A binder for this site has to cover exposed hydrophobic side chains while accommodating the charged and polar residues beside them. The target is a NIF system FeS cluster assembly NifU C-terminal domain-containing protein from the Parcubacteria group, and the binder is a 93-residue minibinder that meets it with two helices. All structures and outcomes here come from prediction rather than measurement.

Target sequence: MQKNKSTNKNIIDQIKKEIDKLRPFIQEDGGDVEFVSFDKKTGTVEVELMGHCVGCPLSTITLKQGLEKNLQQAVPEVKEVIAI

Starting binder: SVSAEIREDHIVFYDEDTGEVYRVYLEDDGSLRVEYNGRTVRLSPEDSIVRDMYALLREIMENNPPGSEMPPGIALILHMVLRRRVMAALARQ

The two are predicted to dock like this:
């Protein structure tokens, strides 16, 4: 019987790998990002943005858009990224 | 918005909002040579972000033929860092 955990783990590992490629550039901007969860049913990735300039909407928007576009292309199961 | 095109020996970043163009060459010594507005700037591999960008750009160029576009999300993030480093370097000249 296929378990949700094993399928999600493969997808989650791929998501984390793709985020890690971009983390140095996010950290250079003064922020960071942490993977929180992936919901396979909705295709939603939750991330936590930390140390970011919250008062700089363009940088926050750019970061979310960049992560989302990259993940959608690299991981077909990903439909959207939300920041919590 | 930003787009980036992969060329045989460099990457071209187009900032569509400003009309600015950055041409980024990966040098054998690990530095990035950036041509911007008729000026040339060297970004040193002593800076860890330069090493990280070099490695990522090299991977992108190795995996994509000339004429390809960089994925837009990556182009946006890299352009943000690249522009800051280039502008800081030009201001110190």
């Amino acid at each position: 019987m296929q378990k949700n955990k094993s399928t999600n783990k493969n997808i989650i590992d791929q998501i984390k790998k793709e985020i890690d490629k971009l983390r140095p550039f996010i950290q250079e901007d003064g922020g960071d990002v942490e993977f929180v969860s992936f919901d396979k049913k909705t295709g939603t990735v939750e991330v936590e943005l930390m140390g970011h300039c919250v008062g700089c909407p363009l940088s926050t928007i750019t970061l979310k858009q960049g992560l989302e576009k990259n993940l959608q292309q690299a991981v077909p199961e990903v439909k959207e990224v939300i920041a919590i | 918005s930003v787009s980036a095109e992969i060329r045989e020996d460099h990457i071209v970043f187009y900032d569509e909002d400003t009309g600015e163009v950055y041409r980024v060459y990966l040098e054998d010594d690990g530095s990035l040579r950036v041509e911007y507005n008729g000026r040339t700037v060297r970004l040193s591999p002593e800076d860890s972000i330069v090493r990280d960008m070099y490695a990522l750009l090299r991977e992108i160029m190795e995996n994509n033929p000339p004429g390809s576009e960089m994925p837009p999300g990556i182009a946006l993030i890299l352009h943000m860092v690249l522009r800051r480093r280039v502008m800081a370097a030009l201001a110190r000249q």

Edits always refer to the binder, and each variant is made from the best design so far.

## Variant 1: I49V+I74F

Problem: I49, in binder helix 1, packs against target P24, F25 and E28; I74, in helix 2, meets target L22 and N70. Is I49V+I74F predicted to at least match the starting design?

Solution: No, it falls short, with no reliable binding pose. Neither edit can be blamed individually.

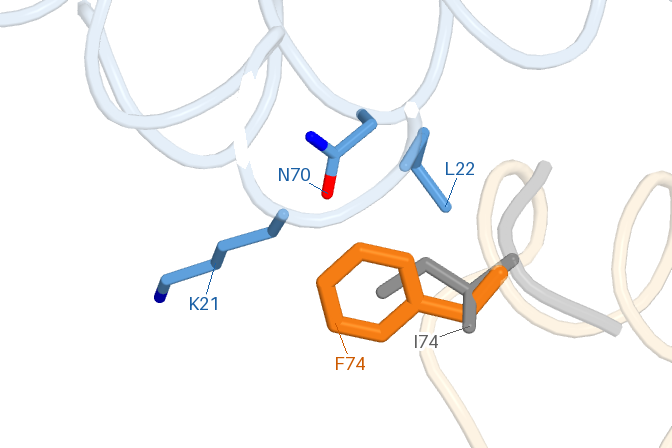
I74F near target K21, L22 and N70, with the old side chain gray, the new one orange and target residues blue. Each close-up shows one of several predicted models, with close polar atoms joined by dashes; the description keeps to bonds found in a majority of the models.

## Variant 2: E59Y

Problem: E59, in helix 1, forms a salt bridge with target K21. Does E59Y enhance predicted binding?

Solution: No, it greatly reduces it, and the pose becomes uncertain. Losing the negative charge opposite the lysine is a plausible cause.

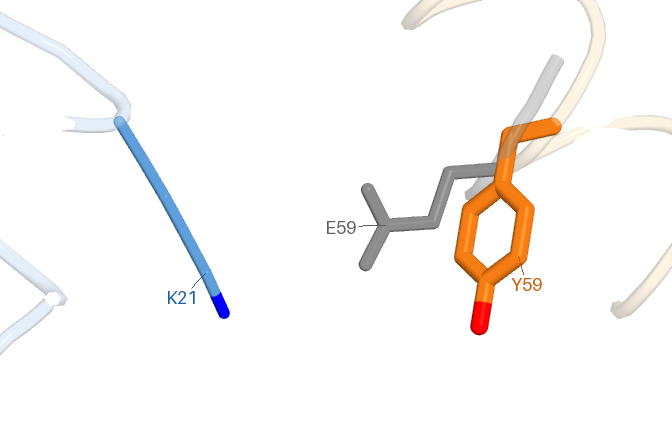
E59Y beside target K21.

## Variant 3: D52W+R85Y

Problem: D52, in helix 1, contacts target P24 and F25; R85, in helix 2, pairs with target E28. Does D52W+R85Y strengthen, weaken or preserve modelled binding?

Solution: It weakens it sharply, by this estimate, leaving no dependable pose. Tryptophan's bulk or the lost salt bridge could be responsible.

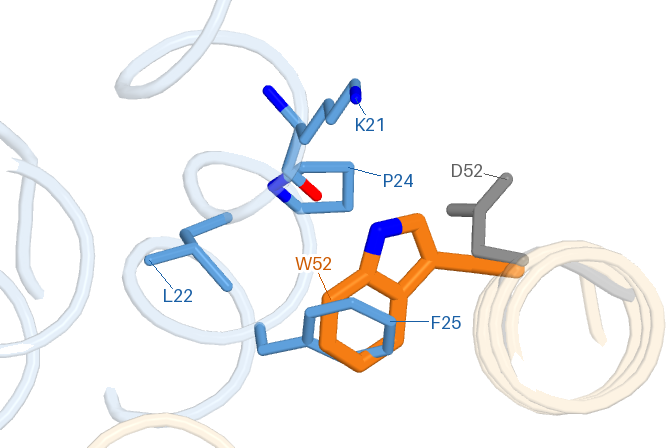
D52W, laid onto the earlier design's pose, near target K21, L22, P24 and F25.

## Variant 4: I49Y

Problem: I49 rests against target P24, F25 and E28. Does I49Y strengthen the binder's predicted hold?

Solution: No, predicted binding gets weaker, and the placement is unreliable. The ring may be too large here.

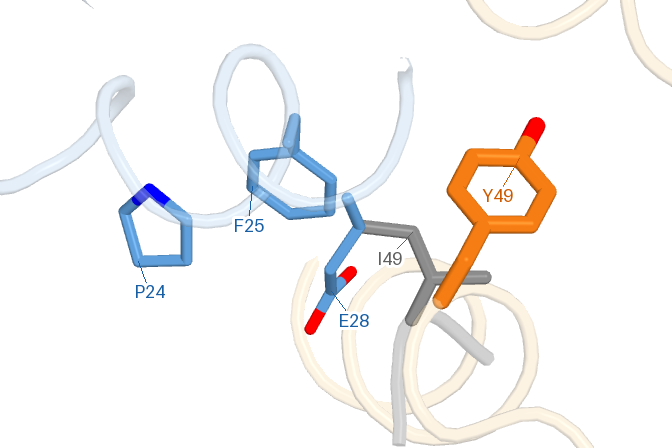
I49Y beside target P24, F25 and E28.

## Variant 5: I49Y+M53F

Problem: I49 and its helix 1 neighbour M53 both touch target F25. Does I49Y+M53F reach the bar set by the starting design?

Solution: No, it is predicted to fall short. No trustworthy pose emerges to explain why, but adding phenylalanine does not rescue I49Y.

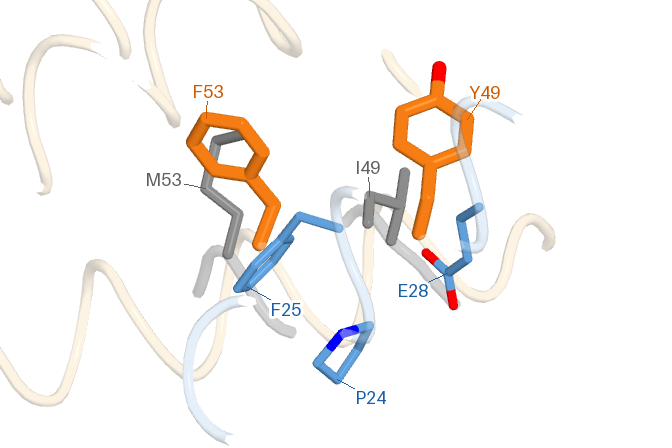
I49Y+M53F near target P24, F25 and E28.

## Variant 6: G73L

Problem: G73, in helix 2, only grazes target G66. Does G73L enhance computed binding?

Solution: Yes, it enhances it, and the edit is kept. L73 packs against target L63, G66 and L67. Binder I77 also gains target I26 and L58, and binder R84 pairs with target E28. Leucine probably fills space left by the target's glycine, and may steady the binder's helix.

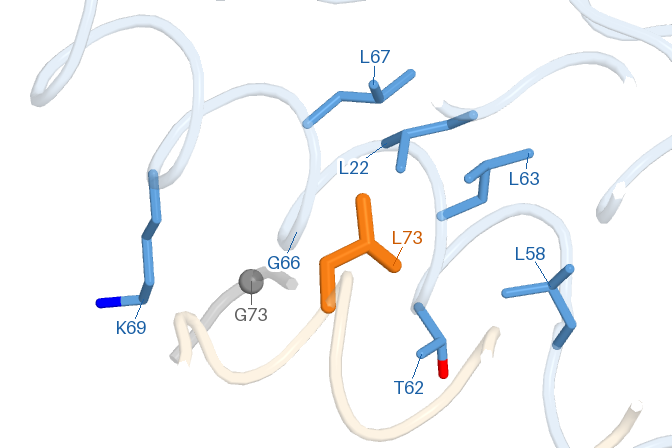
G73L among target residues including L63, G66 and L67.

## Variant 7: I77W

Problem: I77, in helix 2, nestles against target F25, I26 and L58. Is I77W expected to strengthen, weaken or preserve binding?

Solution: It weakens it greatly, by this estimate, and the pose is unresolved. Tryptophan probably overfills the space that isoleucine occupies.

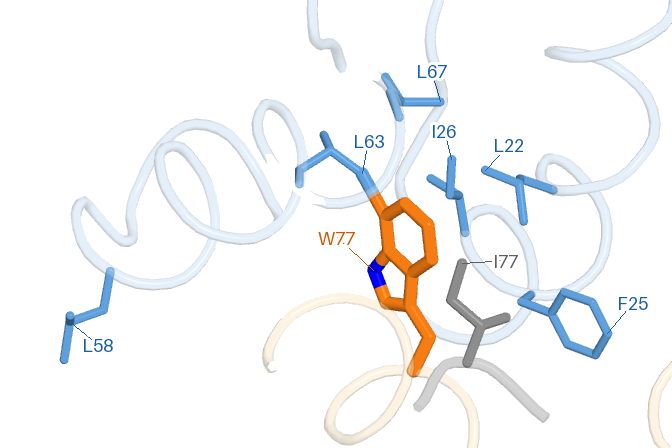
I77W among target residues including F25, I26 and L58.

## Variant 8: L73W+M80Y

Problem: L73 contacts target L63, G66 and L67; M80, further along helix 2, contacts target D29, P57 and L58. Does L73W+M80Y tighten the modelled grip?

Solution: No, predicted binding gets far weaker, with no reliable placement. Either ring could crowd the helix away from the target.

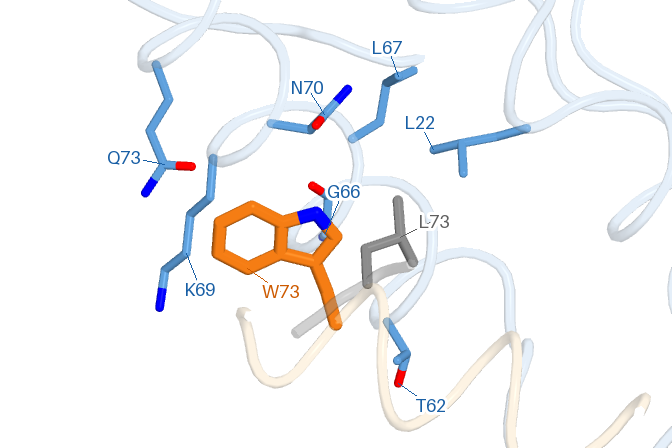
L73W near target T62, G66, L67 and N70.

## Variant 9: P45A+L73G

Problem: P45, in a binder loop, has no lasting target contact, while L73 sits against target L63, G66 and L67. Does P45A+L73G at least equal the best design so far?

Solution: No, the prediction falls short. G73 only brushes target G66, K69 and N70. Binder I77 loses target I26 and L58, and binder M80 also loses target L58. Removing the leucine is the likelier cause.

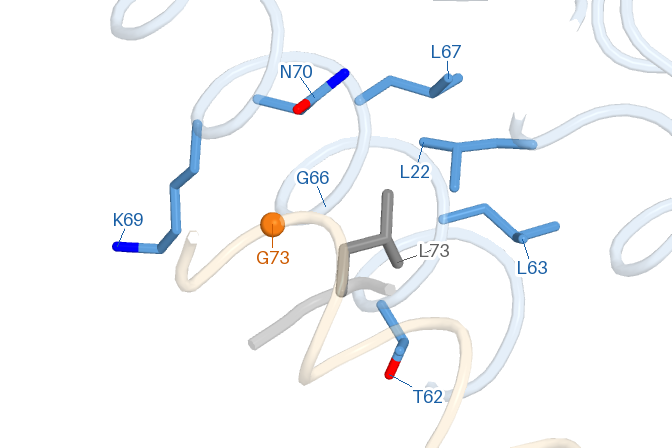
L73G near target L63, G66, L67, K69 and N70.

## Variant 10: P45A+P71S

Problem: Of these two binder loop prolines, P45 makes no steady contact and P71 lightly touches target N70. Does P45A+P71S enhance predicted binding?

Solution: Yes, it does, and both edits carry forward. The loop contacts stay much the same, while binder I74 gains packing against target L22 and binder R84 loses its bridge to target E28. Backbone relaxation is possible, but the contacts do not clearly explain the gain.

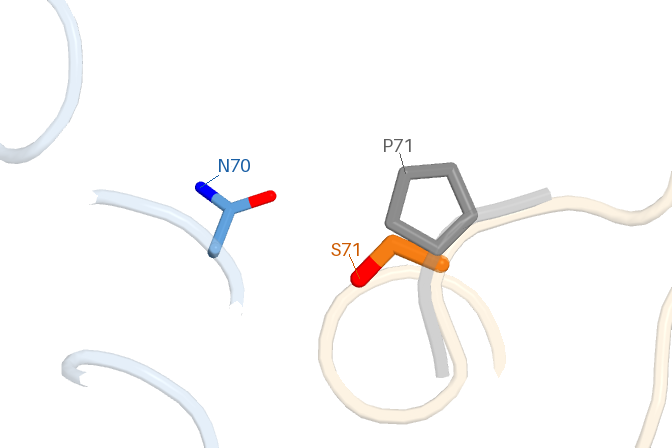
P71S beside target N70.

## Variant 11: I49V+L73G

Problem: I49 covers target P24, F25 and E28, and L73 covers target L63, G66 and L67. What is the best estimate for I49V+L73G: stronger, weaker or preserved binding?

Solution: Weaker, by this estimate. V49 loses target P24, G73 makes only glancing contacts, and binder I77 loses target I26. New contacts, including a hydrogen bond from binder S71 to target Q73, apparently cannot replace the lost packing.

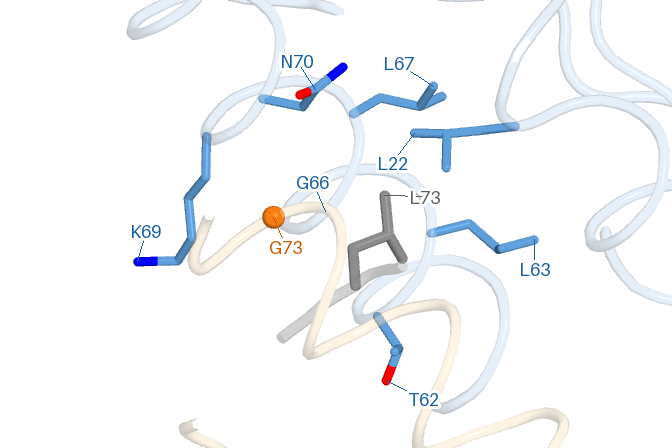
L73G facing target L63, G66 and L67.

## Variant 12: L76D+V81G

Problem: In helix 2, L76 skims target L58 and T62, and V81 packs against target F25 and E28. Does L76D+V81G strengthen the predicted hold?

Solution: No, it gets much weaker. D76 only grazes target L58, G81 loses target F25, and binder E59 approaches the like-charged target E18. Lost packing, a looser helix or a charge beside hydrophobic surface could each contribute.

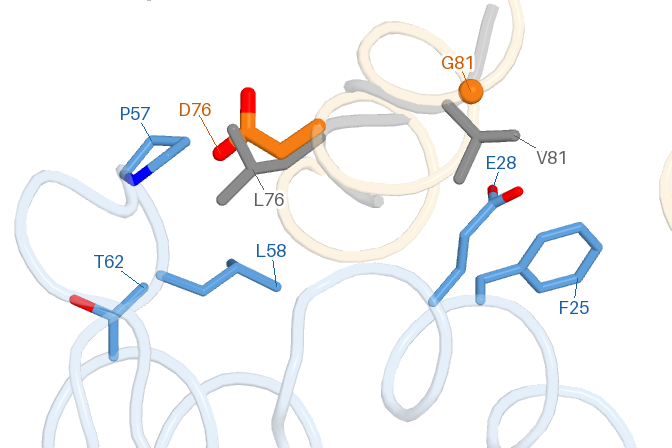
L76D+V81G near target F25, E28, P57, L58 and T62.

## Variant 13: L73G

Problem: L73 lies against target L63, G66 and L67. With the loop edits in place, does L73G clear the bar of the best design so far?

Solution: No, it is predicted to fall short. G73 makes scant contact, binder I77 loses target I26, and binder E59 loses its bridge to target K21. This isolates the leucine's contribution and suggests that it helps seat the wider interface.

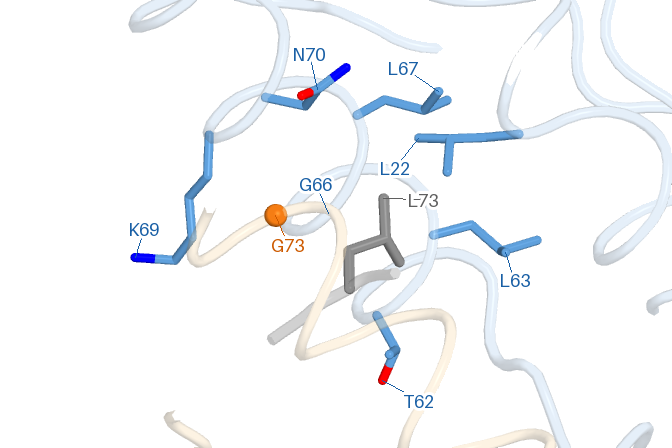
L73G beside target L22, L63, G66 and L67.

## Variant 14: S48K+I74T

Problem: S48, in helix 1, has no consistent target contact, and I74 packs against target L22. Does S48K+I74T enhance modelled binding?

Solution: Yes, it enhances it, and both edits are kept. T74 retains target L22 and adds a hydrogen bond to target N70, while K48 finds no steady partner. Threonine's methyl and hydroxyl seem suited to this partly polar spot, though neither edit is tested alone.

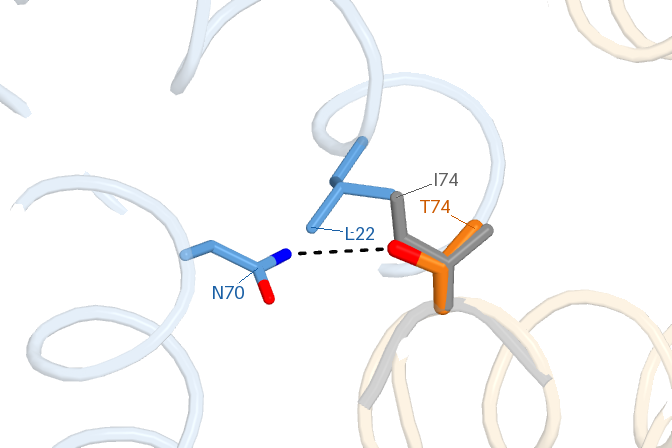
I74T beside target L22 and N70.

## Variant 15: E59D+M80Y

Problem: E59 pairs with target K21, and M80 touches target D29, P57 and L58. Should E59D+M80Y be expected to strengthen, weaken or preserve binding?

Solution: It weakens it, by this estimate. D59 keeps the salt bridge, and Y80 hydrogen-bonds to target D29 but loses target L58. The lost packing may outweigh the new bond, although aspartate's shorter reach could also matter.

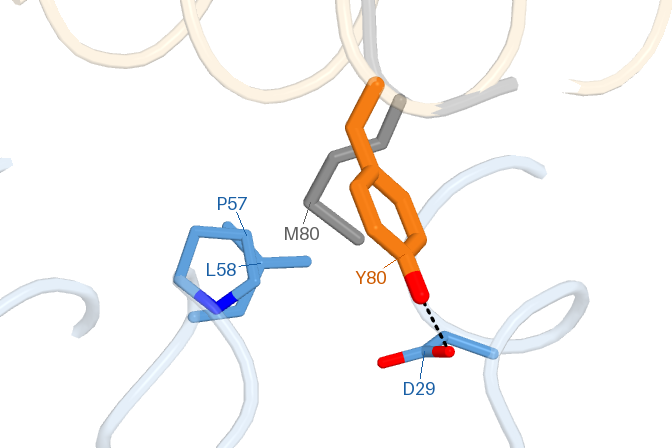
M80Y beside target D29, P57 and L58.

## Variant 16: L56F+R84V

Problem: L56, in helix 1, leans on target K21 and F25; R84, in helix 2, forms a salt bridge with target D29. Does L56F+R84V strengthen the computed hold?

Solution: No, it gets far weaker, and the pose is uncertain. Valine cannot form the salt bridge, and phenylalanine may add crowding.

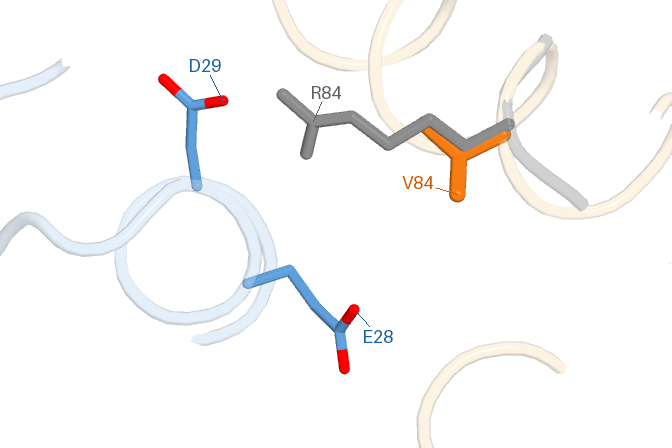
R84V, laid onto the earlier design's pose, near target E28 and D29.

## Variant 17: M80I

Problem: M80 contacts target D29, P57 and L58. Is M80I at least as good as the best design so far?

Solution: Yes, it roughly matches it in prediction, but is not carried forward. I80 keeps target P57 and L58 and loses target D29, suggesting that the hydrophobic contacts matter more here.

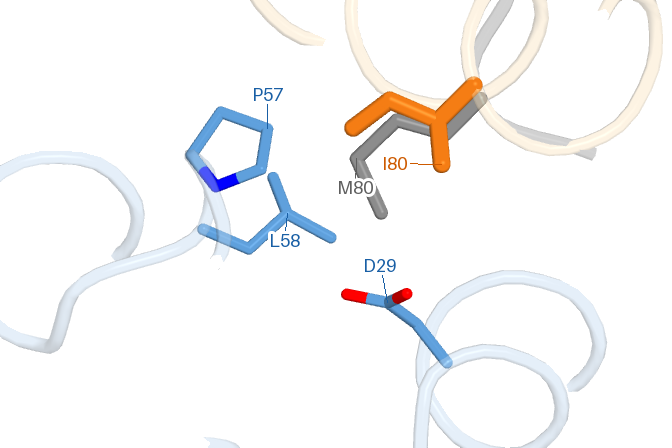
M80I beside target D29, P57 and L58.

## What the predictions favor

The overall best is variant 14, carrying P45A+S48K+P71S+G73L+I74T. It is predicted to be far better than the start, with a confidently modelled interface.

Final binder: SVSAEIREDHIVFYDEDTGEVYRVYLEDDGSLRVEYNGRTVRLSAEDKIVRDMYALLREIMENNPPGSEMSPLTALILHMVLRRRVMAALARQ

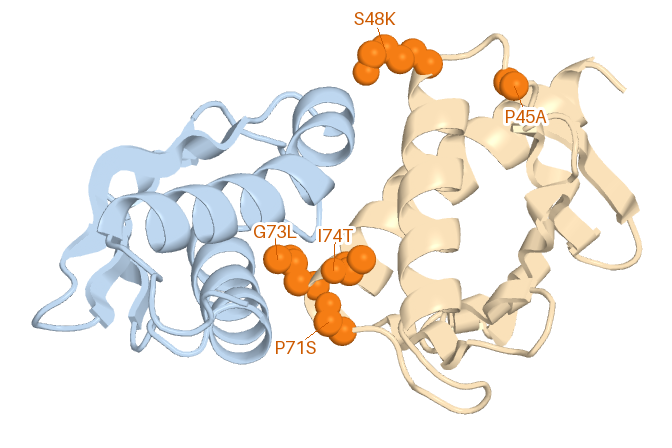
The final complex, with the target pale blue, the binder pale orange and side chains that differ from the start as orange spheres.

The predictions favor medium-sized, nonaromatic hydrophobic side chains at the core. Binder I49, M53, L56, I77, L78 and V81, joined by D52, surround target F25. Leucine at binder position 73, against target L63, G66 and L67, is the best-supported gain. Position 80 accepts methionine or isoleucine against target P57 and L58.

Around that core, they favor complementary polar groups: binder E59 opposite target K21, binder R84 and R85 opposite target D29 and E28, and binder S71 and T74 hydrogen-bonding to target N70. Of these positions, only 59 is tested alone.

They disfavor returning position 73 to glycine, removing the charged partners, and combining an acid at 76 with glycine at 81. Every variant that adds an aromatic ring also fares worse, although many carry a second edit that may share the blame.